# Designing a minibinder for a bacterial tRNA-specific adenosine deaminase

The target is a bacterial tRNA-specific adenosine deaminase: MENNFKIHHQWMKKALSLAQKAENLEDVPVGAVIVDNYGNLIAQGHNCKKRNNDPTGHAEIVAIRQASQKLQSCYLEKCVLYVTLEPCIMCTGAIIHSRIGLLVYGIDDPKTGAIRTVLNLPDSNASNHRLPVISGILKQDCQQHLQEWFKKIRDKKIIYIK

The starting minibinder: MKKIKRFKNGSTVEVRLNEKGRLWVRFEKPDDGFYQVSVPADSDEIELPVPEEFEEKVIVIDLEVPDGRKVRLILKQ

Computed backbone of the complex, before any changes:
């Protein structure tokens, strides 16, 4: 497990920057990066579900696919995934299947969080990978950004449909 | 199982162990929120980092997992 919380803050800042730069009024602004155990950025992604008409277009899925292609591997055991918002059931399943070595996320998702908030998929009998997790990295910044985005949706009277 | 240790500066470390043998360690500061680390207790000795903001360099906590096996948790910078 990574032994330096400053490094985790640095990569979460990058993930949050991706969410901010790619923000639109239709996609929940989530950013993700994947880093190897030498500190190299391997992959990055942002939520693109609505803009790409892709129901699987979550930041985590985009990043995992990039990392797997770059490393020519189905397994990312030596990688850390950073994501601004707790993964949903789809993304948690992908994280488990790819054997991500460490998941780091910013804020819990009270609606769909599948690491521990709504479900605990890592501990389920269906999980073949006992996923290590760190949560709360850049929590305040991630929360503020998401809250400001939802305020924009409310002010424009846009009905958000996940 | 749940253990809480409080430090002189008001920070806390809370350790929980669920029925599936997962350790949950929460590092909390009085005014700055918290971090949580969650790992399976799959060995008899587990080493996790302590955030730099904590004064203590090493914290040792002895636990018993649900199957009766003893686990030593070492939290260090």
């Amino acid at each position: 497990m990574e032994n330096n919380f400053k490094i985790h803050h640095q990569w979460m800042k990058k993930a949050l920057s991706l969410a901010q730069k790619a923000e639109n009024l239709e996609d929940v602004p989530v950013g993700a990066v994947i880093v190897d155990n030498y500190g190299n950025l391997i992959a990055q992604g942002h939520n693109c579900k609505k803009r790409n008409n892709d129901p699987t277009g979550h930041a985590e899925i985009v990043a995992i696919r990039q990392a797997s292609q770059k490393l020519q591997s189905c397994y990312l055991e030596k990688c850390v995934l950073y994501v601004t918002l707790e993964p949903c059931i789809m993304c948690t399943g992908a994280i488990i299947h790819s054997r991500i070595g460490l998941l780091v996320y910013g804020i819990d998702d009270p609606k769909t969080g599948a690491i521990r908030t709504v479900l605990n998929l890592p501990d389920s009998n269906a999980s073949n990978h006992r996923l290590p997790v760190i949560s709360g990295i850049l929590k305040q910044d991630c929360q503020q950004h998401l809250q400001e985005w939802f305020k924009k949706i409310r002010d424009k009277k846009i009905i958000y449909i996940k | 199982m749940k253990k809480i240790k409080r430090f002189k500066n008001g920070s806390t470390v809370e350790v929980r162990l669920n029925e599936k043998g997962r350790l949950w360690v929460r590092f909390e500061k009085p005014d700055d929120g918290f971090y949580q680390v969650s790992v399976p207790a799959d060995s008899d000795e587990i080493e996790l980092p302590v955030p730099e903001e904590f004064e203590e360099k090493v914290i040792v906590i002895d636990l018993e997992v649900p199957d009766g096996r003893k686990v030593r948790l070492i939290l260090k910078q």

Every structure and binding outcome here is a prediction from a computed model, not a measurement.

## Design 1

Does tyrosine in place of the binder's Gly21 help or hurt?

Result: It hurts badly, in prediction. Gly21, in strand 3, only grazes the target's Arg130, and with tyrosine the model finds no reliable binding arrangement. The ring may not fit, or the backbone may need glycine's flexibility. The starting binder remains the template, the best design so far and the base for the next swap.

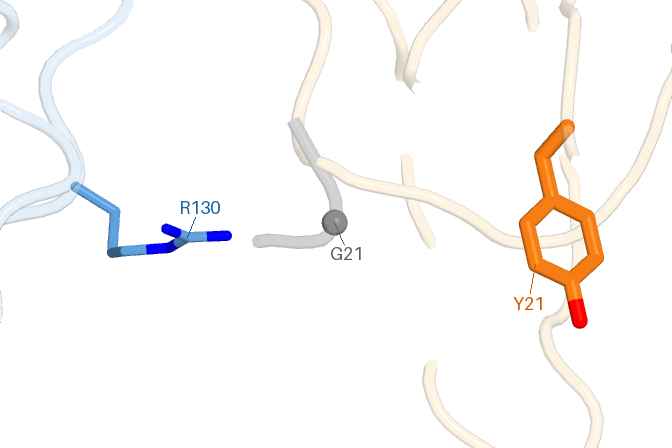
Tyrosine in place of Gly21, overlaid on the template's pose near Arg130, with the old side chain gray, the new one orange and target residues blue. Throughout, dashed lines are the polar contacts of just the one model drawn; the text goes by what most predictions agree on, which may be fewer bonds.

## Design 2

What is the binding consequence of glutamine in place of Phe34?

Result: Essentially unaltered predicted binding. Phe34, in strand 4, rests against the target's Lys139, which glutamine only brushes. The binder's Gln36 gains a hydrogen bond to the target's Arg116, perhaps offsetting the loss. The template stays.

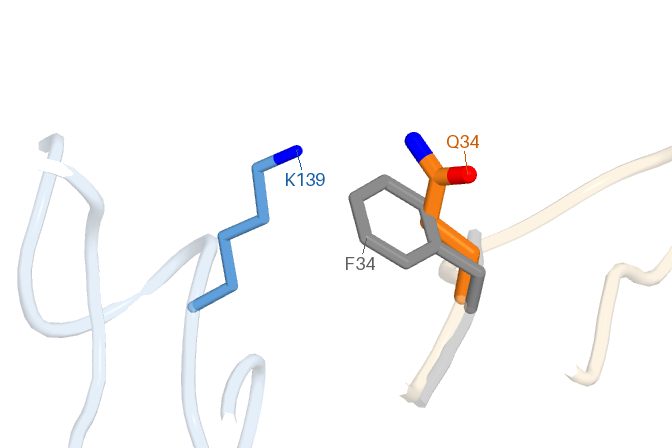
Glutamine in place of Phe34, with the target's Lys139.

## Design 3

What is the outcome of tyrosine in place of Phe34 together with alanine in place of Leu48?

Result: A large predicted reduction, with no dependable pose. Leu48, in strand 5, has no steady target contact, so shortening it might disturb the binder's own packing, but this design cannot separate the swaps. Neither is kept.

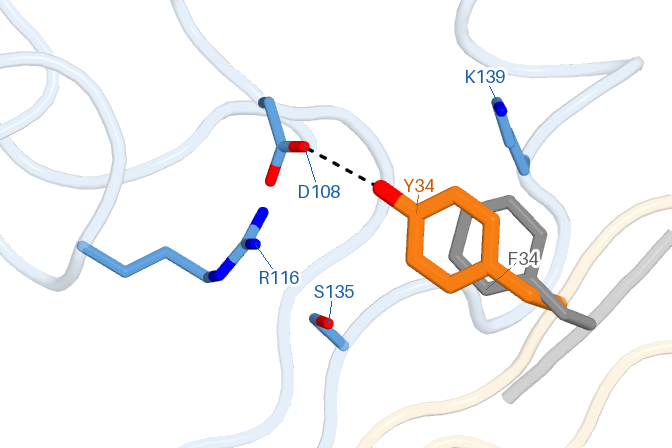
Tyrosine in place of Phe34, with the target's Asp108, Arg116, Ser135 and Lys139.

## Design 4

Would you expect isoleucine in place of Val37 to loosen the binder's hold?

Result: No, the modelled hold tightens. Both side chains lie against the target's Ile134 from strand 4. Isoleucine keeps valine's strand-friendly branching and adds a carbon, which probably fills this hydrophobic spot better. This becomes the template.

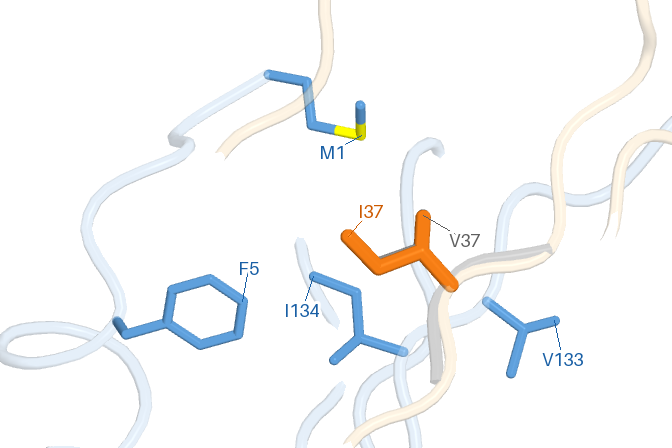
Isoleucine in place of Val37, with the target's Met1, Phe5, Val133 and Ile134.

## Design 5

Does arginine in place of Lys20, with tyrosine in place of Arg22, help or hurt?

Result: It hurts predicted binding. Arg22, in strand 3, forms a salt bridge with the target's Asp123. Tyrosine gives that up but hydrogen-bonds to the target's backbone at Pro122 and Leu131, while the new Arg20, in a loop, takes over the bridge. The charge may be better placed at 22, though either swap could be responsible. Both are dropped.

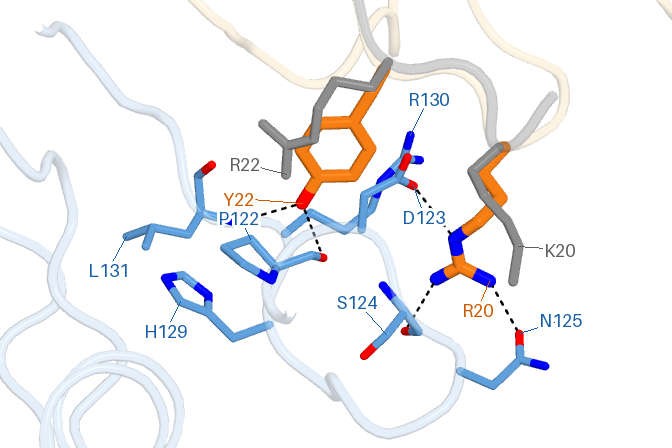
Arginine in place of Lys20 and tyrosine in place of Arg22, near the target's Pro122, Asp123, Asn125, Arg130 and Leu131.

## Design 6

What is the binding consequence of glutamate in place of Tyr35?

Result: Enhanced binding is predicted. Tyr35, in strand 4, lies against the target's Phe5, His9, Gly136 and Ile137 and hydrogen-bonds to His9. Glutamate keeps that bond and the packing on Phe5 and Ile137, and the binder's Phe27 now reaches Phe5 too. A carboxylate may be the better partner for histidine. This is the new template.

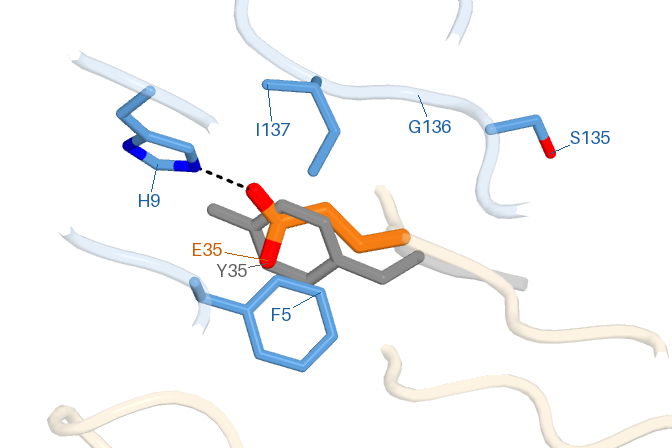
Glutamate in place of Tyr35, with the target's Phe5, His9, Gly136 and Ile137.

## Design 7

What is the outcome of phenylalanine in place of Glu35?

Result: A predicted reduction. The ring meets the target's Phe5 and Gly136 but cannot hydrogen-bond to His9, and the binder's Phe27 loses its contact with Phe5. Hydrophobic bulk apparently cannot replace the polar partner. Glu35 stays.

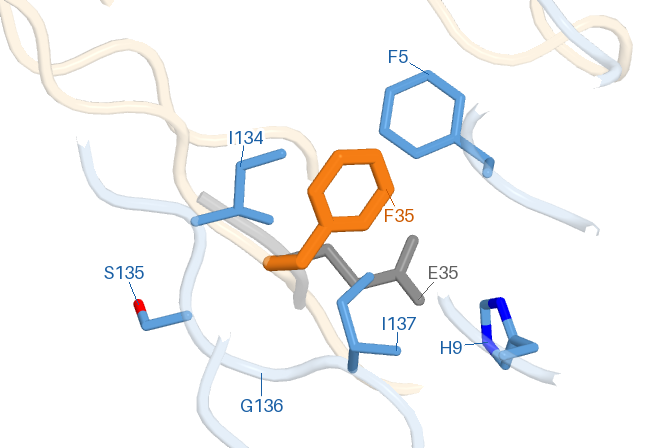
Phenylalanine in place of Glu35, with the target's Phe5, His9, Gly136 and Ile137.

## Design 8

Would you expect asparagine in place of Ile37, with valine in place of Pro51, to loosen the hold?

Result: Yes, sharply in the model, which settles on no trustworthy pose. In the template, Ile37 and the loop residue Pro51 both touch the target's Phe5, and Ile37 also covers Ile134. Either a polar amide or a reshaped loop could spoil this greasy patch. The template stands.

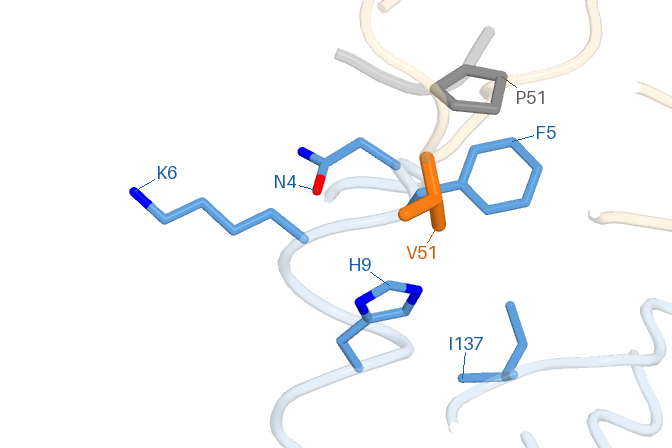
Valine in place of Pro51, overlaid on the template's pose near the target's Phe5, Lys6 and His9.

## Design 9

Does alanine in place of Lys20, with lysine in place of Arg22, help or hurt?

Result: It hurts greatly in prediction, leaving no convincing complex. Alanine cannot make Lys20's side-chain hydrogen bond to the target's Asn125. Lysine keeps Arg22's charge but lacks the broad guanidinium group that can engage both the target's Asp123 and its Leu131 backbone. Either loss may matter, and neither swap is kept.

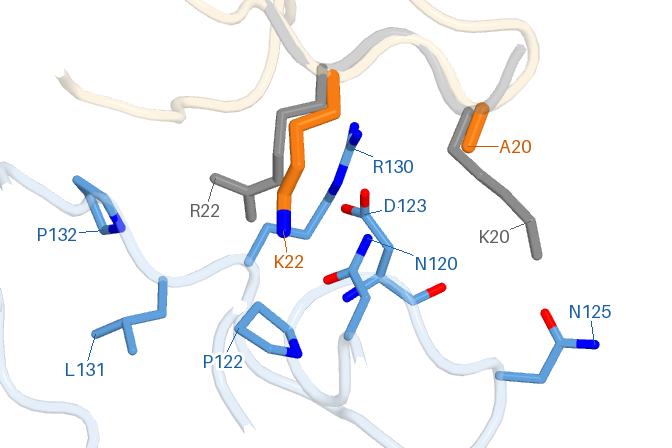
Alanine in place of Lys20 and lysine in place of Arg22, overlaid on the template's pose near the target's Asp123, Asn125, Arg130 and Leu131.

## Design 10

What is the binding consequence of tyrosine in place of Phe34 on its own?

Result: Practically unaltered predicted binding. Phe34 only skims the target in this template. Tyrosine leans on the target's Lys139 and hydrogen-bonds to Asp108, to no clear benefit, so it is not kept. That points to the Leu48 swap as the likelier trouble in design 3, although the template has changed since.

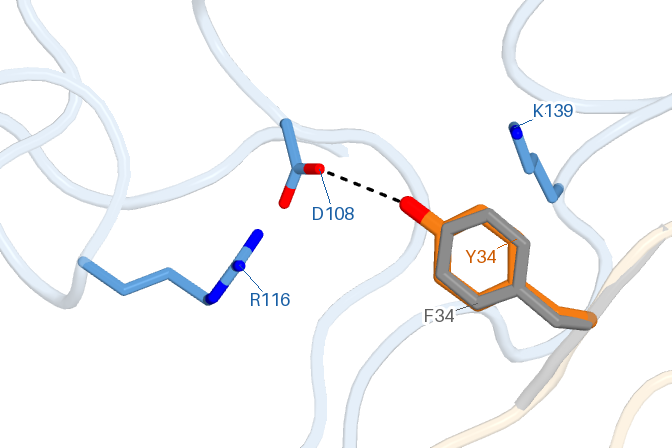
Tyrosine in place of Phe34, with the target's Asp108, Arg116 and Lys139.

## Design 11

What is the outcome of valine in place of Asp42?

Result: No meaningful predicted shift. The loop's salt bridge to the target's Arg130 disappears, and valine finds no lasting contact. Water may compete for this charge pair, leaving it worth little. The template is unchanged.

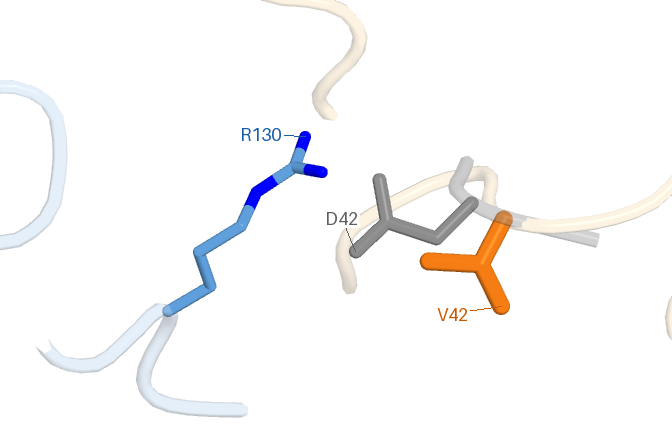
Valine in place of Asp42, with the target's Arg130.

## Design 12

Would you expect arginine in place of Glu35 to loosen the hold?

Result: Yes, the predicted hold is far looser. Arginine still packs against the target's Phe5 and Ile137 and hydrogen-bonds to His9, so the contacts alone do not explain it. The reversed charge is a plausible cause. Glu35 remains.

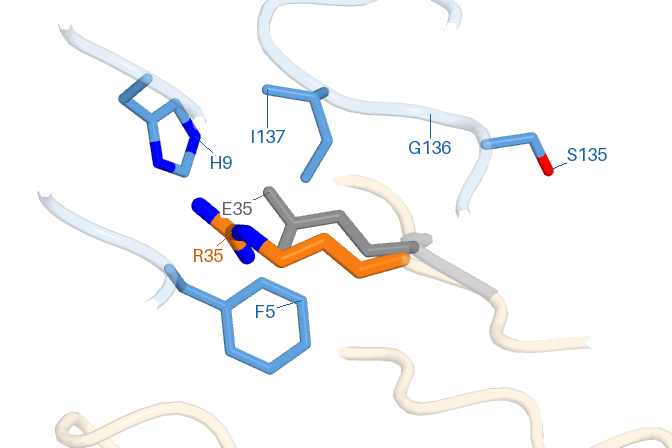
Arginine in place of Glu35, with the target's Phe5, His9 and Ile137.

## Design 13

Does leucine in place of Glu14, with methionine in place of Val50, help or hurt?

Result: It helps predicted binding. Position 14, in strand 2, has no steady target contact before or after, and loop position 50 just grazes the target's Phe5 either way. The contacts reveal neither the reason nor which swap matters. Both enter the template.

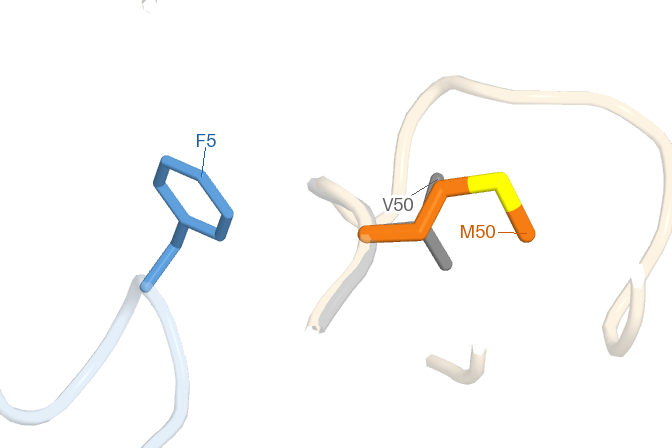
Methionine in place of Val50, with the target's Phe5.

## Design 14

What is the binding consequence of leucine in place of Lys20 together with glutamine in place of Ile37?

Result: Greatly reduced predicted binding, with no credible pose. Leucine's side chain cannot replace Lys20's hydrogen bond, here to the backbone of the target's Asp123. Glutamine brings a polar group to the target's hydrophobic Phe5 and Ile134. Either could be the cause, and both are discarded.

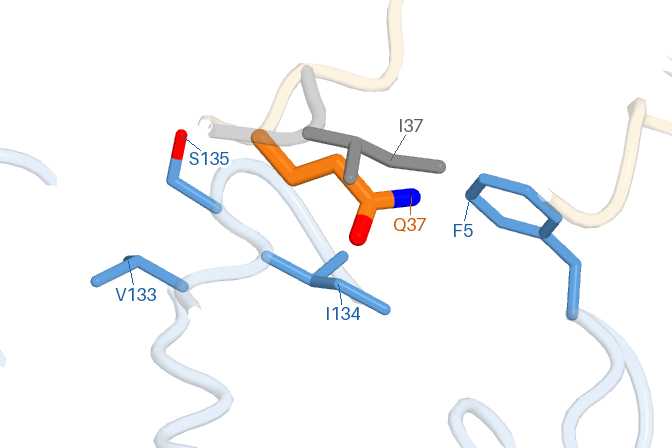
Glutamine in place of Ile37, overlaid on the template's pose near the target's Phe5 and Ile134.

## Design 15

What is the outcome of valine in place of both Ile37 and Pro51?

Result: A steep predicted reduction. Both valines still touch the target's Phe5, and Val37 still meets Ile134, so no lost contact accounts for it. Design 4 suggests that shortening Ile37 costs something, and losing proline's rigidity may add to that. The template stays.

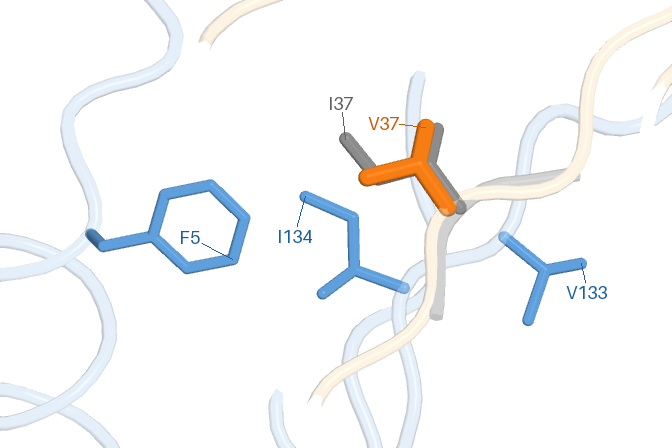
Valine in place of Ile37, with the target's Phe5, Val133 and Ile134.

## Design 16

Would you expect aspartate in place of Gly33, glutamate in place of Gln36 and methionine in place of Phe54 to loosen the hold?

Result: No, it is predicted to tighten. In strand 4, Glu36 keeps the backbone pairing with the target's Ser135 and adds a salt bridge to Arg116, while Asp33 newly touches the target's Gln140. The binder's Asp32 and Phe34 also engage the target's Lys139. Loop position 54 stays clear of the target. Acids plausibly suit this basic region, but no single swap can be credited. All three join the template.

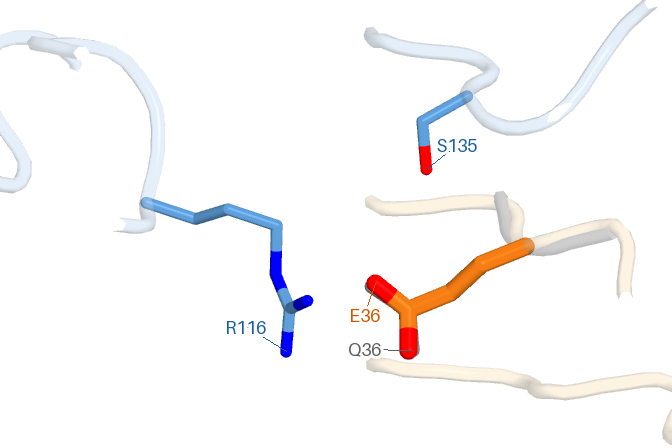
Glutamate in place of Gln36, with the target's Arg116 and Ser135.

## Design 17

Does glycine in place of Glu35 help or hurt?

Result: It hurts severely in the model. The hydrogen bond to the target's His9 goes, as does the packing on Phe5 and Ile137. The binder's residues 32 to 34 lose their previous contacts, though Asp33 gains a salt bridge to the target's Lys139. Glycine may also slacken the strand. Glu35 is retained.

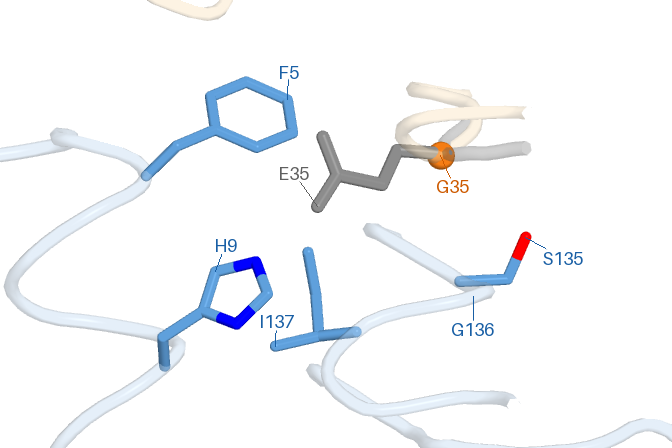
Glycine in place of Glu35, with the target's Phe5, His9, Ser135, Gly136 and Ile137.

## Design 18

What is the binding consequence of valine in place of Pro51 alone?

Result: Much reduced predicted binding. Valine loses proline's contact with the target's Phe5. Other contacts rearrange, and the binder's Lys20 and Asp32 lose hydrogen bonds to the target's Asn125 and Lys139. Since Val51 fares badly in design 15 even while touching Phe5, proline probably matters for loop shape too. Pro51 stays.

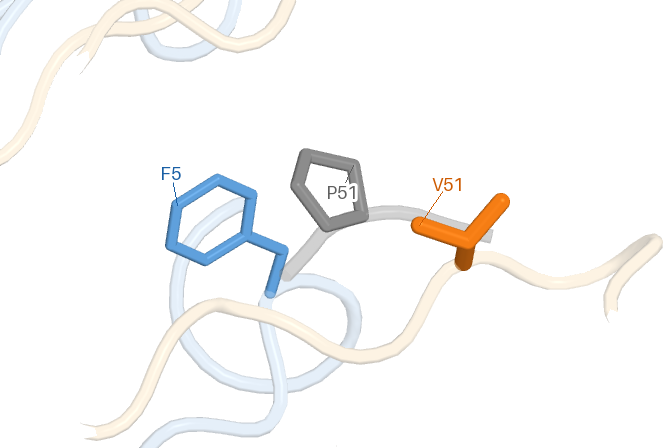
Valine in place of Pro51, with the target's Phe5.

## Design 19

What is the outcome of glutamate in place of Arg26, phenylalanine in place of Ser38 and tryptophan in place of Pro49?

Result: A predicted reduction. Glu26, in strand 3, removes a like charge near the target's Arg116 but forms no bridge. Phe38 keeps its backbone pairing with the target's Val133 and packs against Arg116, which the binder's Trp24 no longer touches. In strand 5, Trp49 trades proline's contact with the target's Phe5 for Asn3 and Asn4. The binder's Asp32 and Asp33 lose contacts too. The swaps cannot be judged separately, and none is kept.

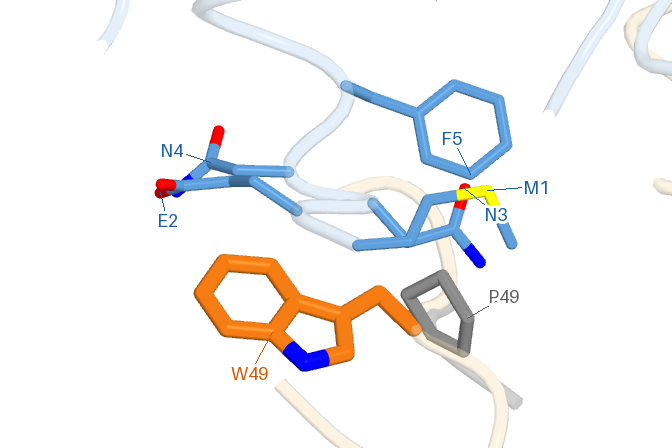
Tryptophan in place of Pro49, with the target's Asn3, Asn4 and Phe5.

## What this target wants

Design 16 is the best overall, with a confidently modelled interface and predicted binding far better than the start: MKKIKRFKNGSTVLVRLNEKGRLWVRFEKPDDDFEEISVPADSDEIELPMPEEMEEKVIVIDLEVPDGRKVRLILKQ

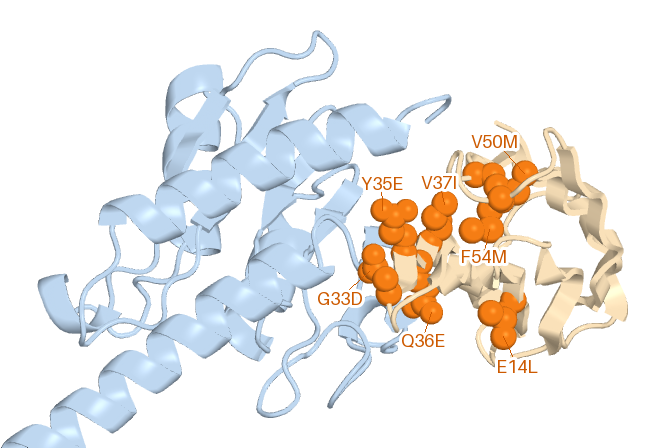
The final complex, with the target pale blue, the binder pale orange and side chains that differ from the start as orange spheres.

The predictions favor a binder whose strand 4 pairs with the target's Val133 and Ser135 through the backbone of positions 38 and 36. Around the target's Phe5 and Ile134 they favor hydrophobic packing, with isoleucine at 37 and proline at 51, accompanied by Phe27 and Pro49. At 35, facing the target's His9, glutamate beats tyrosine, phenylalanine, arginine and glycine.

Lys20 and Arg22, by the target's Asp123, look worth keeping, as do Asp33 and Glu36 near its Gln140 and Arg116, although all are tested only in combinations. Leu14, Met50 and Met54 come with predicted gains but have no evident interface role. Positions 34 and 42 tolerate the swaps tried singly.

The predictions disfavor a bulky ring at 21, a positive charge at 35 and valine at 51. On less direct evidence, they also argue against polar side chains at 37 and against shortening Leu48.